# Substitutions in a nanobody against a PHOS32-like universal stress protein

Target, a PHOS32-like universal stress protein from Haliotis (possibly one domain of it): MAEKSATSGSRVVVVALDGSEFSQNAFNWYKEHIYRPDDFVIAVHSPEYHHCLNAGHERPDIKQVVDQMEQEQQKKNKMLEGFSALLSDAGMTGKVKSVIGNPGEVIVRIADEENASMIITGARGIGKIRRTLLGSVSDYIVHHSHVPVTVCRR

Starting nanobody: QVQLQESGGGLVQAGGSLRLSCAASGRTFSIAAMGWFRQAPGKEREFVAAVFWSGGRTYYADSVKGRFTISRDNAKNTVFLQMNSLKPEDTAVYYCAGSPEYYTFYRHNDMDYWGKGTQVTVSS

Modelled complex:
């Protein structure tokens, strides 16, 4: 019965995705080397919220502000749909969560709330770092997670 | 709250077509995906089709692929299910459902919002 196999005994795996090459590589490595067919995968995206307010001194056109907010929402929706497609194209069962905030804090909190068995993350995010240093997000996750963390350094 | 209202059900001959509509009202900005489930007498409610808010990616149960098409009119917060080449086994109460989250596969437990259902009967 589908209900019995889907929720009982399944691992919950949180995968941090930010649209970067590093998060994509971490997902692919998880898929190829760690993934089990009954995993429930939660792709977590934590964007920094960019205010739509103009920084300029001119009075903004209300229509332009509304249009800009609508465009940003559409970009977010397309990104989230893309993450969901990434999971489903891999044959995975799961969901995508997007929560505005500090990414490391968000990812750890969601892992706790969802009773995750592990967190998968890339070493760095958007904005390449030429060295092998951990980025601030992965560093935070490693130090604050209550579950095993896999950091993919590629 | 989100309210979902189905329409378009009825009686149709096998091989015929019907188009179901589902209008969403209330706090519709919270809806990430909408879809359709159906329940035949004595059977469990089963997934039929779903579409993401932006009208992008669609999903279909294997039993309806190629015959049913789901679409969404974002301006009207309305989802449609075009049902072609109907068979007697498509007879069921069809429910519109919505979720605030993006799942890879929607089960009835993944849906937060439900309509009251509309009867579709396909006669031989």
């Amino acid at each position: 019965m589908a209900e019995k196999s889907a929720t009982s005994g399944s691992r919950v795996v949180v995968v941090a995705l930010d649209g970067s090459e590093f998060s994509q590589n971490a997902f692919n490595w998880y898929k190829e080397h760690i993934y089990r067919p009954d995993d429930f995968v939660i792709a977590v995206h934590s964007p920094e919220y960019h205010h739509c307010l103009n920084a300029g001194h001119e009075r903004p056109d209300i229509k332009q502000v509304v249009d800009q907010m609508e465009q940003e929402q559409q970009k977010k929706n397309k990104m989230l749909e893309g993450f969901s497609a990434l999971l489903s194209d891999a044959g995975m069962t799961g969901k995508v969560k997007s929560v505005i905030g500090n990414p490391g804090e968000v990812i750890v909190r969601i892992a706790d709330e969802e009773n995750a068995s592990m967190i998968i993350t890339g070493a760095r995010g958007i904005g390449k770092i030429r060295r092998t240093l951990l980025g601030s997000v992965s560093d935070y996750i490693v130090h604050h997670s209550h579950v095993p963390v896999t950091v993919c350094r590629r | 709250q989100v309210q979902l209202q189905e329409s378009g059900g009825g009686l149709v001959q096998a091989g015929g077509s019907l188009r179901l509509s589902c209008a969403a009202s209330g706090r519709t900005f919270s809806i990430a995906a909408m879809g359709w489930f159906r329940q035949a007498p004595g059977k469990e409610r089963e997934f039929v089709a779903a579409v993401f808010w932006s009208g992008g990616r669609t999903y279909y149960a294997d039993s309806v692929k190629g015959r049913f098409t789901i679409s969404r009119d974002n301006a009207k917060n309305t989802v449609f299910l075009q049902m072609n080449s109907l068979k007697p086994e498509d007879t069921a109460v069809y429910y519109c459902a919505g979720s605030p989250e993006y799942y890879t596969f929607y089960r009835h437990n993944d849906m937060d919002y439900w309509g009251k259902g509309t009867q579709v009967t396909v006669s031989s």

The site comprised a target helix running through E81, S84 and D89, a loop at M92, and a strand from G94 onward. The nanobody's CDR2 lay against the helix, while its CDR3 touched both helix and strand. Numbering is sequential along each chain and follows no antibody scheme.

Every structure and binding outcome here was computed, not measured. Each mutant was built on the best design so far, called the reference, and compared with it.

## T104I

For binding to the target, T104I was predicted to be very harmful. In CDR3, T104 had nestled against the target's L87, S88 and G94, hydrogen bonding to the backbone of M92 and G94. Isoleucine is larger and has no hydroxyl, which probably suited this snug, polar spot poorly. The mutant could not be placed reliably on the target.

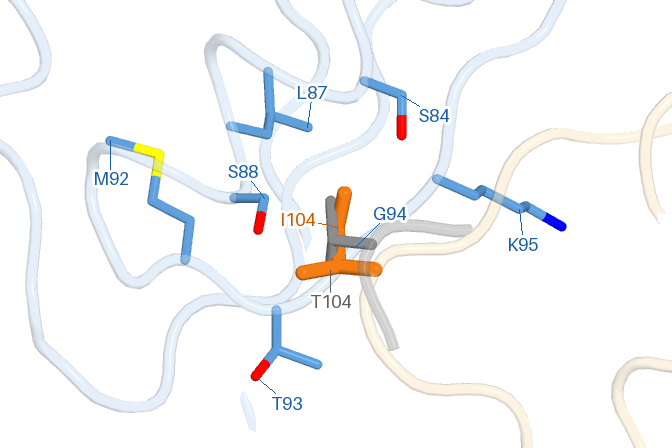
T104I near target L87, S88, M92 and G94, with the old side chain gray, the new one orange and target residues blue. Only one of the repeated predictions is pictured each time, with dashes for its possible hydrogen bonds; some don't hold up in repeat predictions, and the text doesn't count them.

## T104V

With T104V, predicted binding weakened. Valine, nearly the same shape as threonine, kept the packing and the main-chain bond to target G94, but lost the side-chain hydrogen bonds to M92 and G94. That pointed to the hydroxyl as valuable, and T104 stayed.

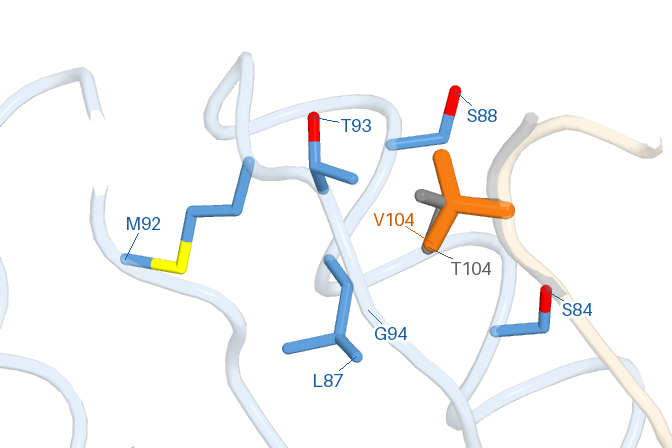
T104V beside target L87, S88, M92 and G94.

## F52V and W53T

Computed affinity following F52V and W53T decreased relative to the reference. In CDR2, F52 had rested on the target helix at E81 and S84, while W53 only grazed N77 and E81. No dependable binding arrangement emerged. Shrinking two adjacent aromatics may have left too little surface against the helix, though their effects could not be separated.

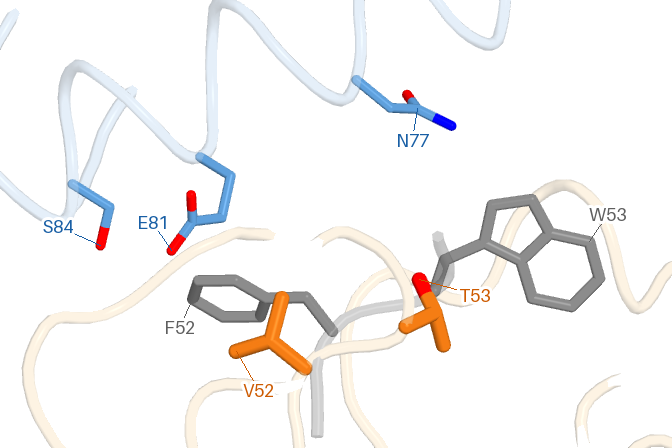
F52V and W53T near target N77, E81 and S84.

## F52L and H108E

The pair F52L and H108E was predicted to benefit binding. Leucine kept the contact with target E81 but gave up S84, which the binder's Y102 picked up. In CDR3, H108 had brushed target E3, whereas glutamate had no lasting partner. These contacts did not explain the gain or assign it to either substitution. Both entered the reference.

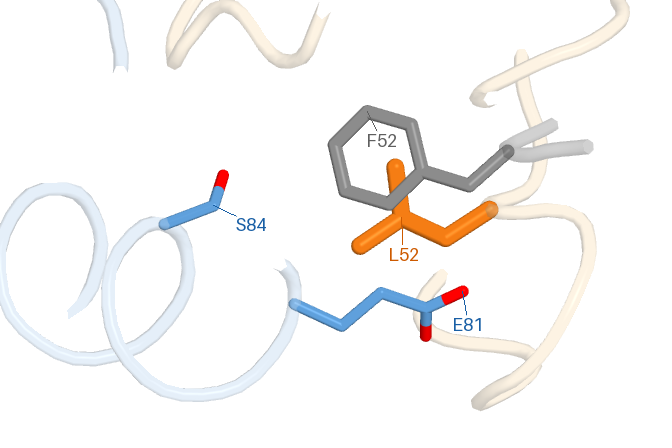
F52L beside target E81 and S84.

## G55R

With G55R, modelled binding weakened. This CDR2 position kept its backbone hydrogen bond to target E81, and arginine added packing on K78 and E81 and a bond to the K78 backbone. Elsewhere, the binder's Y102 lost S84. Perhaps the loop needed glycine's flexibility, or a positive charge was unwelcome beside K78. G55 was retained.

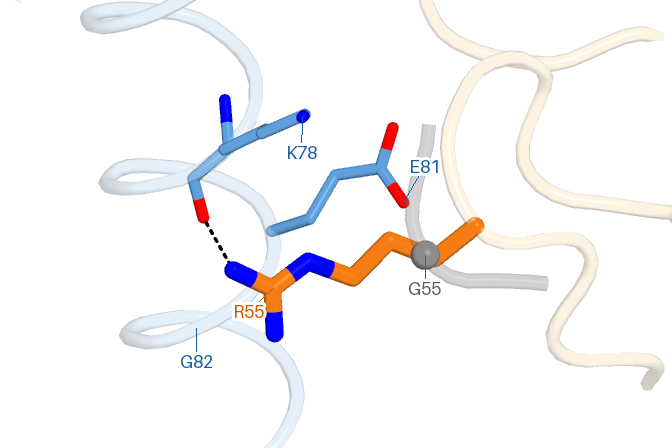
G55R near target K78, E81 and G82.

## Y102H

Predicted affinity following Y102H fell below that of the reference. In CDR3, Y102 had bridged helix and strand, packing on target L80, E81, S84 and V96 and hydrogen bonding to E81. Histidine preserved the main-chain pairing with V96 but packed only on L80 and E81, and lost the E81 hydrogen bond. The smaller, more polar ring seemed to fill this space less well.

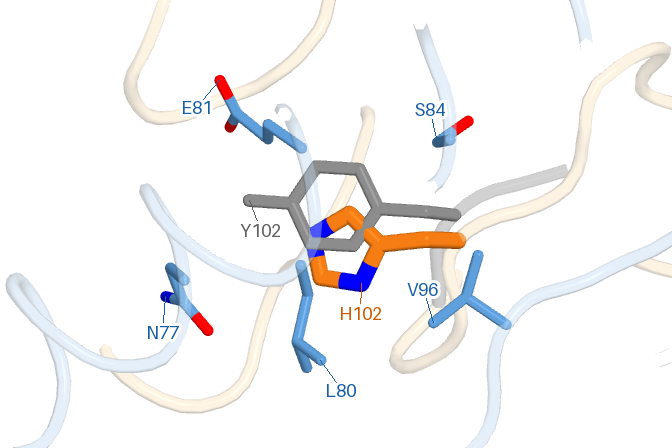
Y102H among target L80, E81, S84 and V96.

## Y59F and Y102S

Together, Y59F and Y102S were predicted to harm binding severely. Y59F removed the CDR2 hydroxyl that had bonded to target S88, and Y102S removed the ring spanning L80 and V96. The model offered no convincing placement of the binder. The missing ring was a plausible cause, but the two losses were confounded.

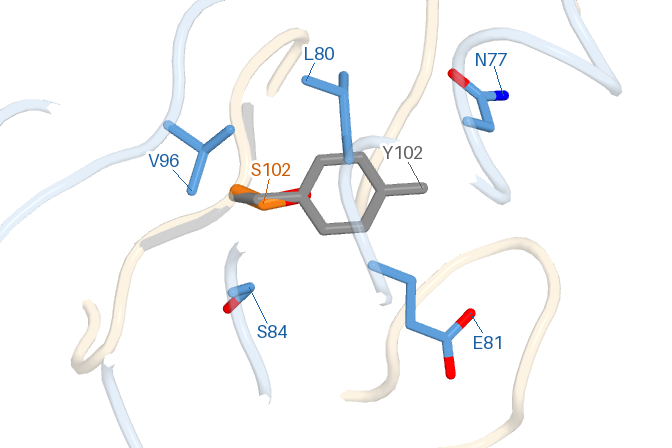
Y102S near target L80, E81, S84 and V96.

## Y102M

With Y102M, computed binding weakened sharply. Methionine reached target N77 and still touched L80 and E81, but lost the packing on S84 and V96 and the hydrogen bond to E81. The main-chain pairing with V96 survived. Hydrophobicity alone appeared insufficient, perhaps because a thin, flexible chain could not stand in for a broad ring.

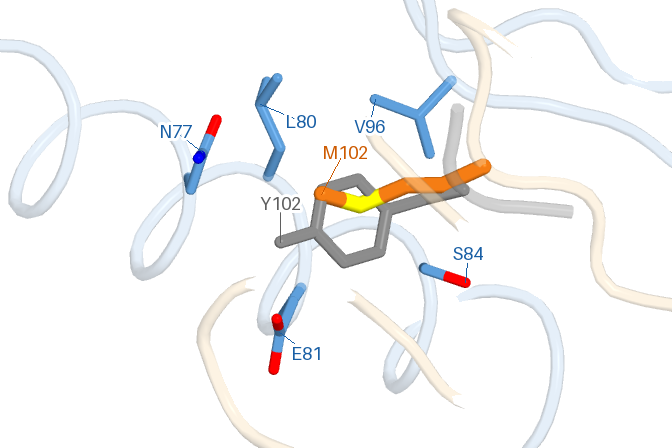
Y102M among target N77, L80, E81 and V96.

## Y102W

Modelled affinity following Y102W increased over the reference. Tryptophan packed on target N77, L80, E81 and V96 and kept the main-chain pairing, although it gave up tyrosine's S84 contact and E81 hydrogen bond. Nearby, the binder's W53 gained packing on K78, and Y103 a backbone bond to S84.

Methionine had also reached N77, so the likelier advantage was a large, rigid ring covering the helix while still touching V96. W102 was carried forward.

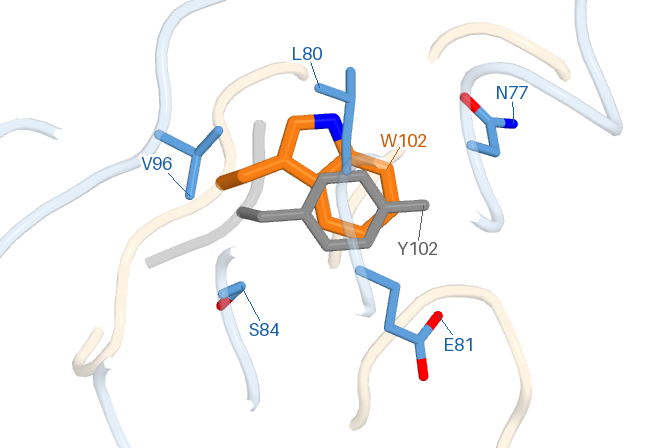
Y102W among target N77, L80, E81 and V96.

## S99M

S99M was predicted to be highly detrimental to binding. S99 had no persistent target contact, yet the mutant could not be positioned with any certainty. Interface contacts did not account for this, though a bulky residue near the base of CDR3 may have disturbed the loop's shape.

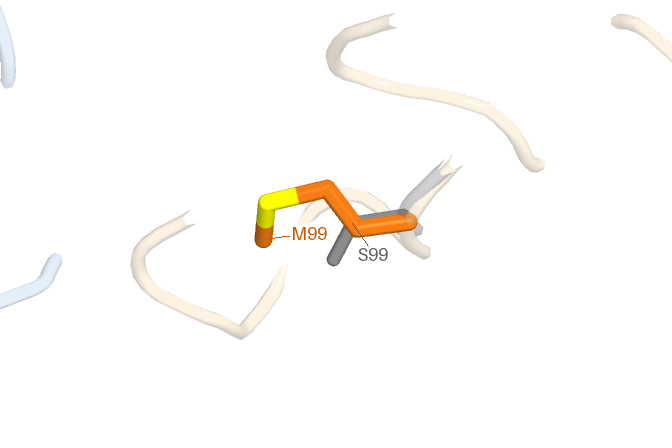
S99M laid onto the earlier design's pose, with no target residue close enough to draw.

## Y103T and R107H

With Y103T and R107H, both in CDR3, predicted binding weakened. Threonine still touched target K95 and added K4, but lost the backbone bond to S84. Position 107 moved from the target's A2 and E3 to a hydrogen bond with T93. The whole binder shifted, its Y59 gaining contacts at S88 and D89 while F29 left Q73 and N77 and R57 lost its salt bridge to D89. The new contacts apparently did not compensate, and neither substitution could be singled out.

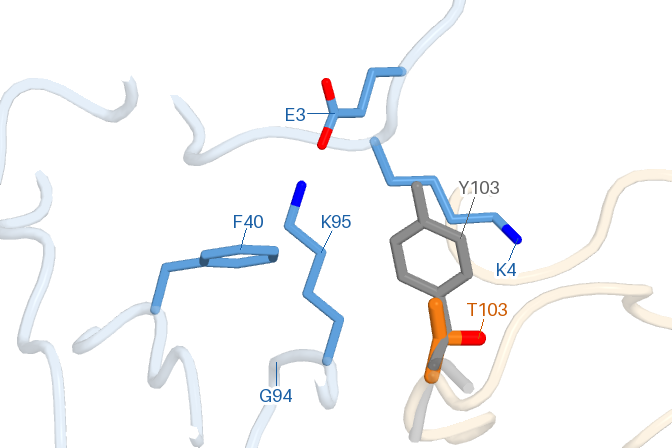
Y103T near target K4, F40 and K95.

## L52Y and Y106H

Computed affinity following L52Y and Y106H was essentially maintained. Tyrosine packed on target E81, as leucine had, and added a hydrogen bond to S84. Position 106 in CDR3 made no stable contact with either side chain. The new bond may have been worth little, or Y106H may have offset it. The reference was unchanged.

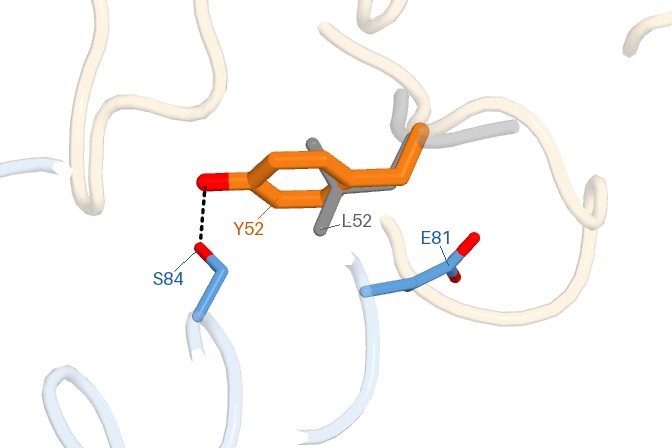
L52Y beside target E81 and S84.

## Y103E

Y103E was predicted to be harmful to binding. Glutamate kept the packing on target K95 and the backbone bond to S84, and formed a salt bridge with K4. An exposed ion pair near a chain terminus often contributes little, and it probably could not replace a flat ring lying against K95.

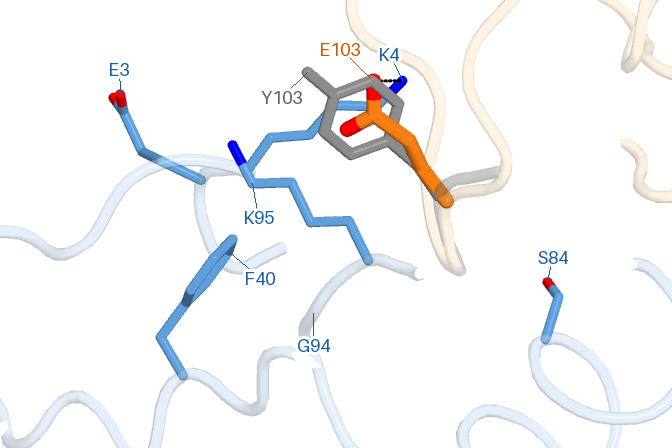
Y103E near target K4, F40, S84 and K95.

## W53L and W102Y

With W53L and W102Y, modelled binding weakened greatly. In the reference, W53 lay along target Q74, N77 and K78, and leucine held none of these. Tyrosine at 102 traded N77 for S84. New salt bridges from the binder's E101 to K95 and K97 did not make up the difference. Tyrosine had already fared worse than tryptophan at 102, so the share owed to W53L was uncertain.

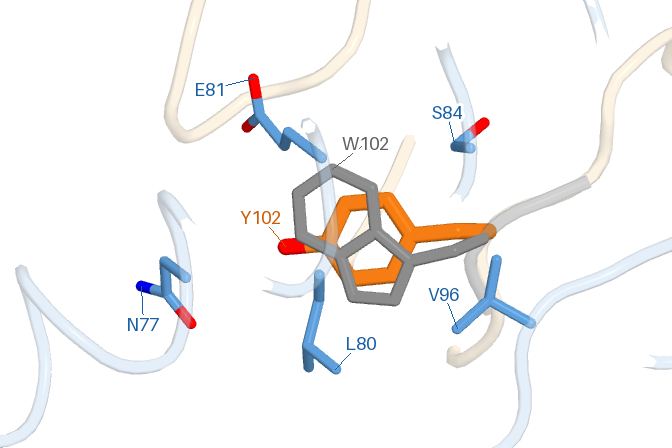
W102Y among target N77, L80, E81, S84 and V96.

## L52F

Predicted affinity following L52F rose above that of the reference. The restored phenylalanine packed on target E81 just as leucine had, so the contacts gave no clear reason, although a flat ring may cover that side chain better. F52 was kept. This hinted that H108E had driven the earlier gain with F52L, but position 102 had changed in between.

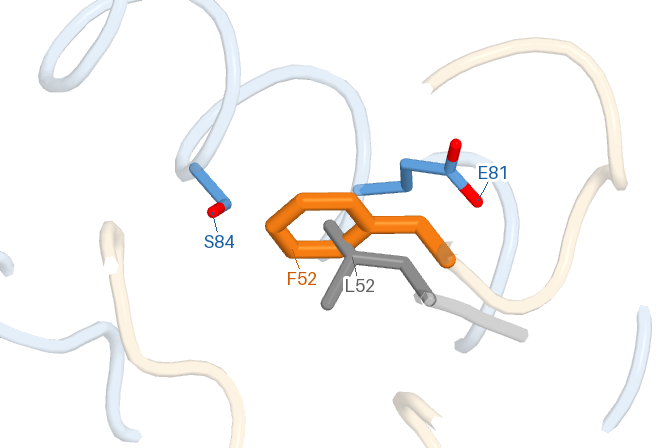
L52F beside target E81 and S84.

## T104S and F105K

T104S with F105K was predicted to damage binding badly. Serine preserved threonine's hydrogen bonds but, lacking the methyl, no longer packed on target G94. Next along CDR3, F105 had only skimmed M92, and lysine made similarly faint contacts with G91, M92 and T93. Farther off, the binder's F29 lost its backbone bond to N77, and W53 slipped off Q74 and N77. Either substitution could have been responsible.

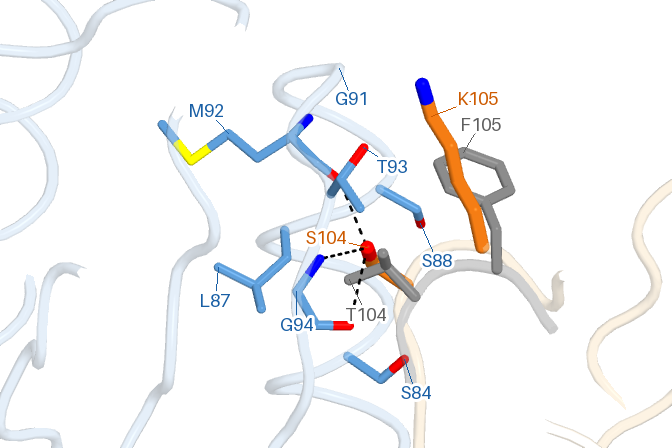
T104S and F105K near target L87, S88, M92 and G94.

## F105K and N109E

With F105K and N109E, computed binding weakened markedly. Neither new CDR3 side chain engaged the target consistently, and neither had N109. The same contacts of F29 and W53 with the target helix disappeared again. F105K was common to both mutants, suggesting that phenylalanine supported the loop's conformation, but it was never tested alone.

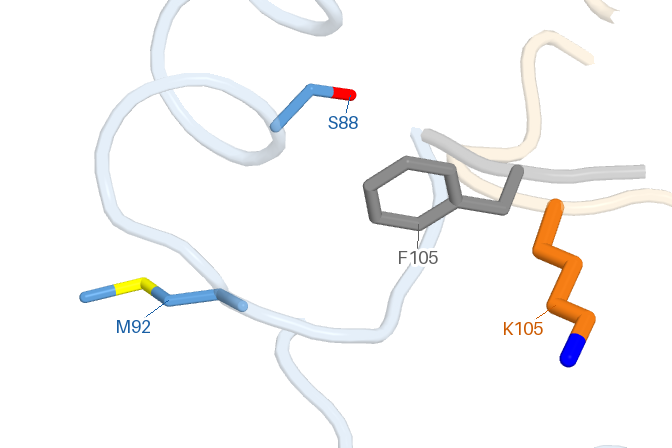
F105K near target S88 and M92.

## F29N

Modelled affinity following F29N dropped steeply from the reference. In CDR1, F29 had packed on target Q73 and bonded through its backbone to N77. Asparagine did neither, and the binder's W53 also lost Q74, N77 and K78. The phenyl ring may therefore have both touched the helix and helped position W53.

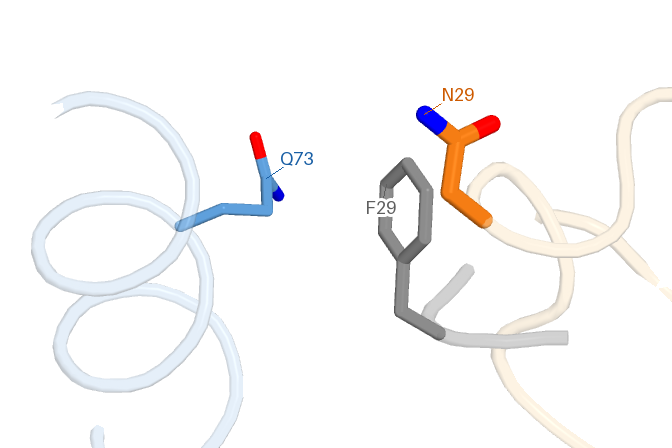
F29N beside target Q73.

## The final design

The best design was the reference obtained with L52F: QVQLQESGGGLVQAGGSLRLSCAASGRTFSIAAMGWFRQAPGKEREFVAAVFWSGGRTYYADSVKGRFTISRDNAKNTVFLQMNSLKPEDTAVYYCAGSPEWYTFYRENDMDYWGKGTQVTVSS

It differed from the start only by Y102W and H108E, since position 52 had returned to phenylalanine. Its predicted binding was far better than the start's, and its interface was modelled with confidence.

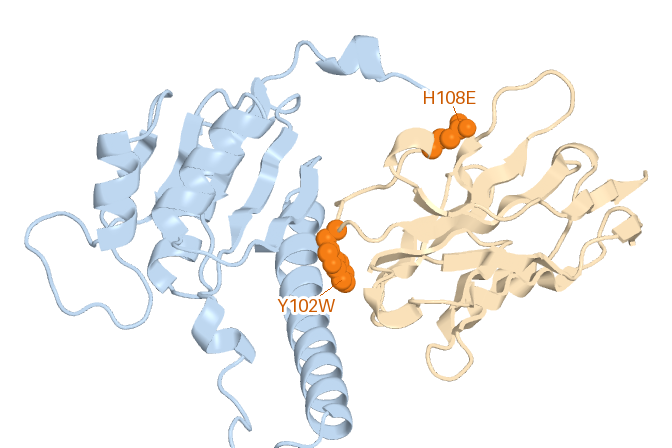
The final complex, with the target pale blue, the binder pale orange and side chains that differ from the start as orange spheres.

## What this target wants from a binder

The predictions favored a CDR3 paired with the target strand through the backbones of binder positions 102 and 104. Position 102 preferred a large aromatic, best of all tryptophan, spanning target N77, L80, E81 and V96. Position 103 favored tyrosine against K95. Position 104 suited threonine, small enough to fit beside L87 and S88, with a hydroxyl for the backbone of M92 and G94.

Along the helix, the favored binder presented aromatics: F29 on Q73, W53 on Q74, N77 and K78, and F52 on E81. Its S54 bonded to E81 and R57 paired with D89, though neither was varied. E108 accompanied a predicted gain without a lasting contact of its own.

The predictions argued against shrinking those aromatics, putting a purely hydrophobic residue at 104, or adding charges at 55 and 103 for the sake of extra contacts. They also urged caution at S99 and probably F105, which made little or no target contact but may have held CDR3 in shape.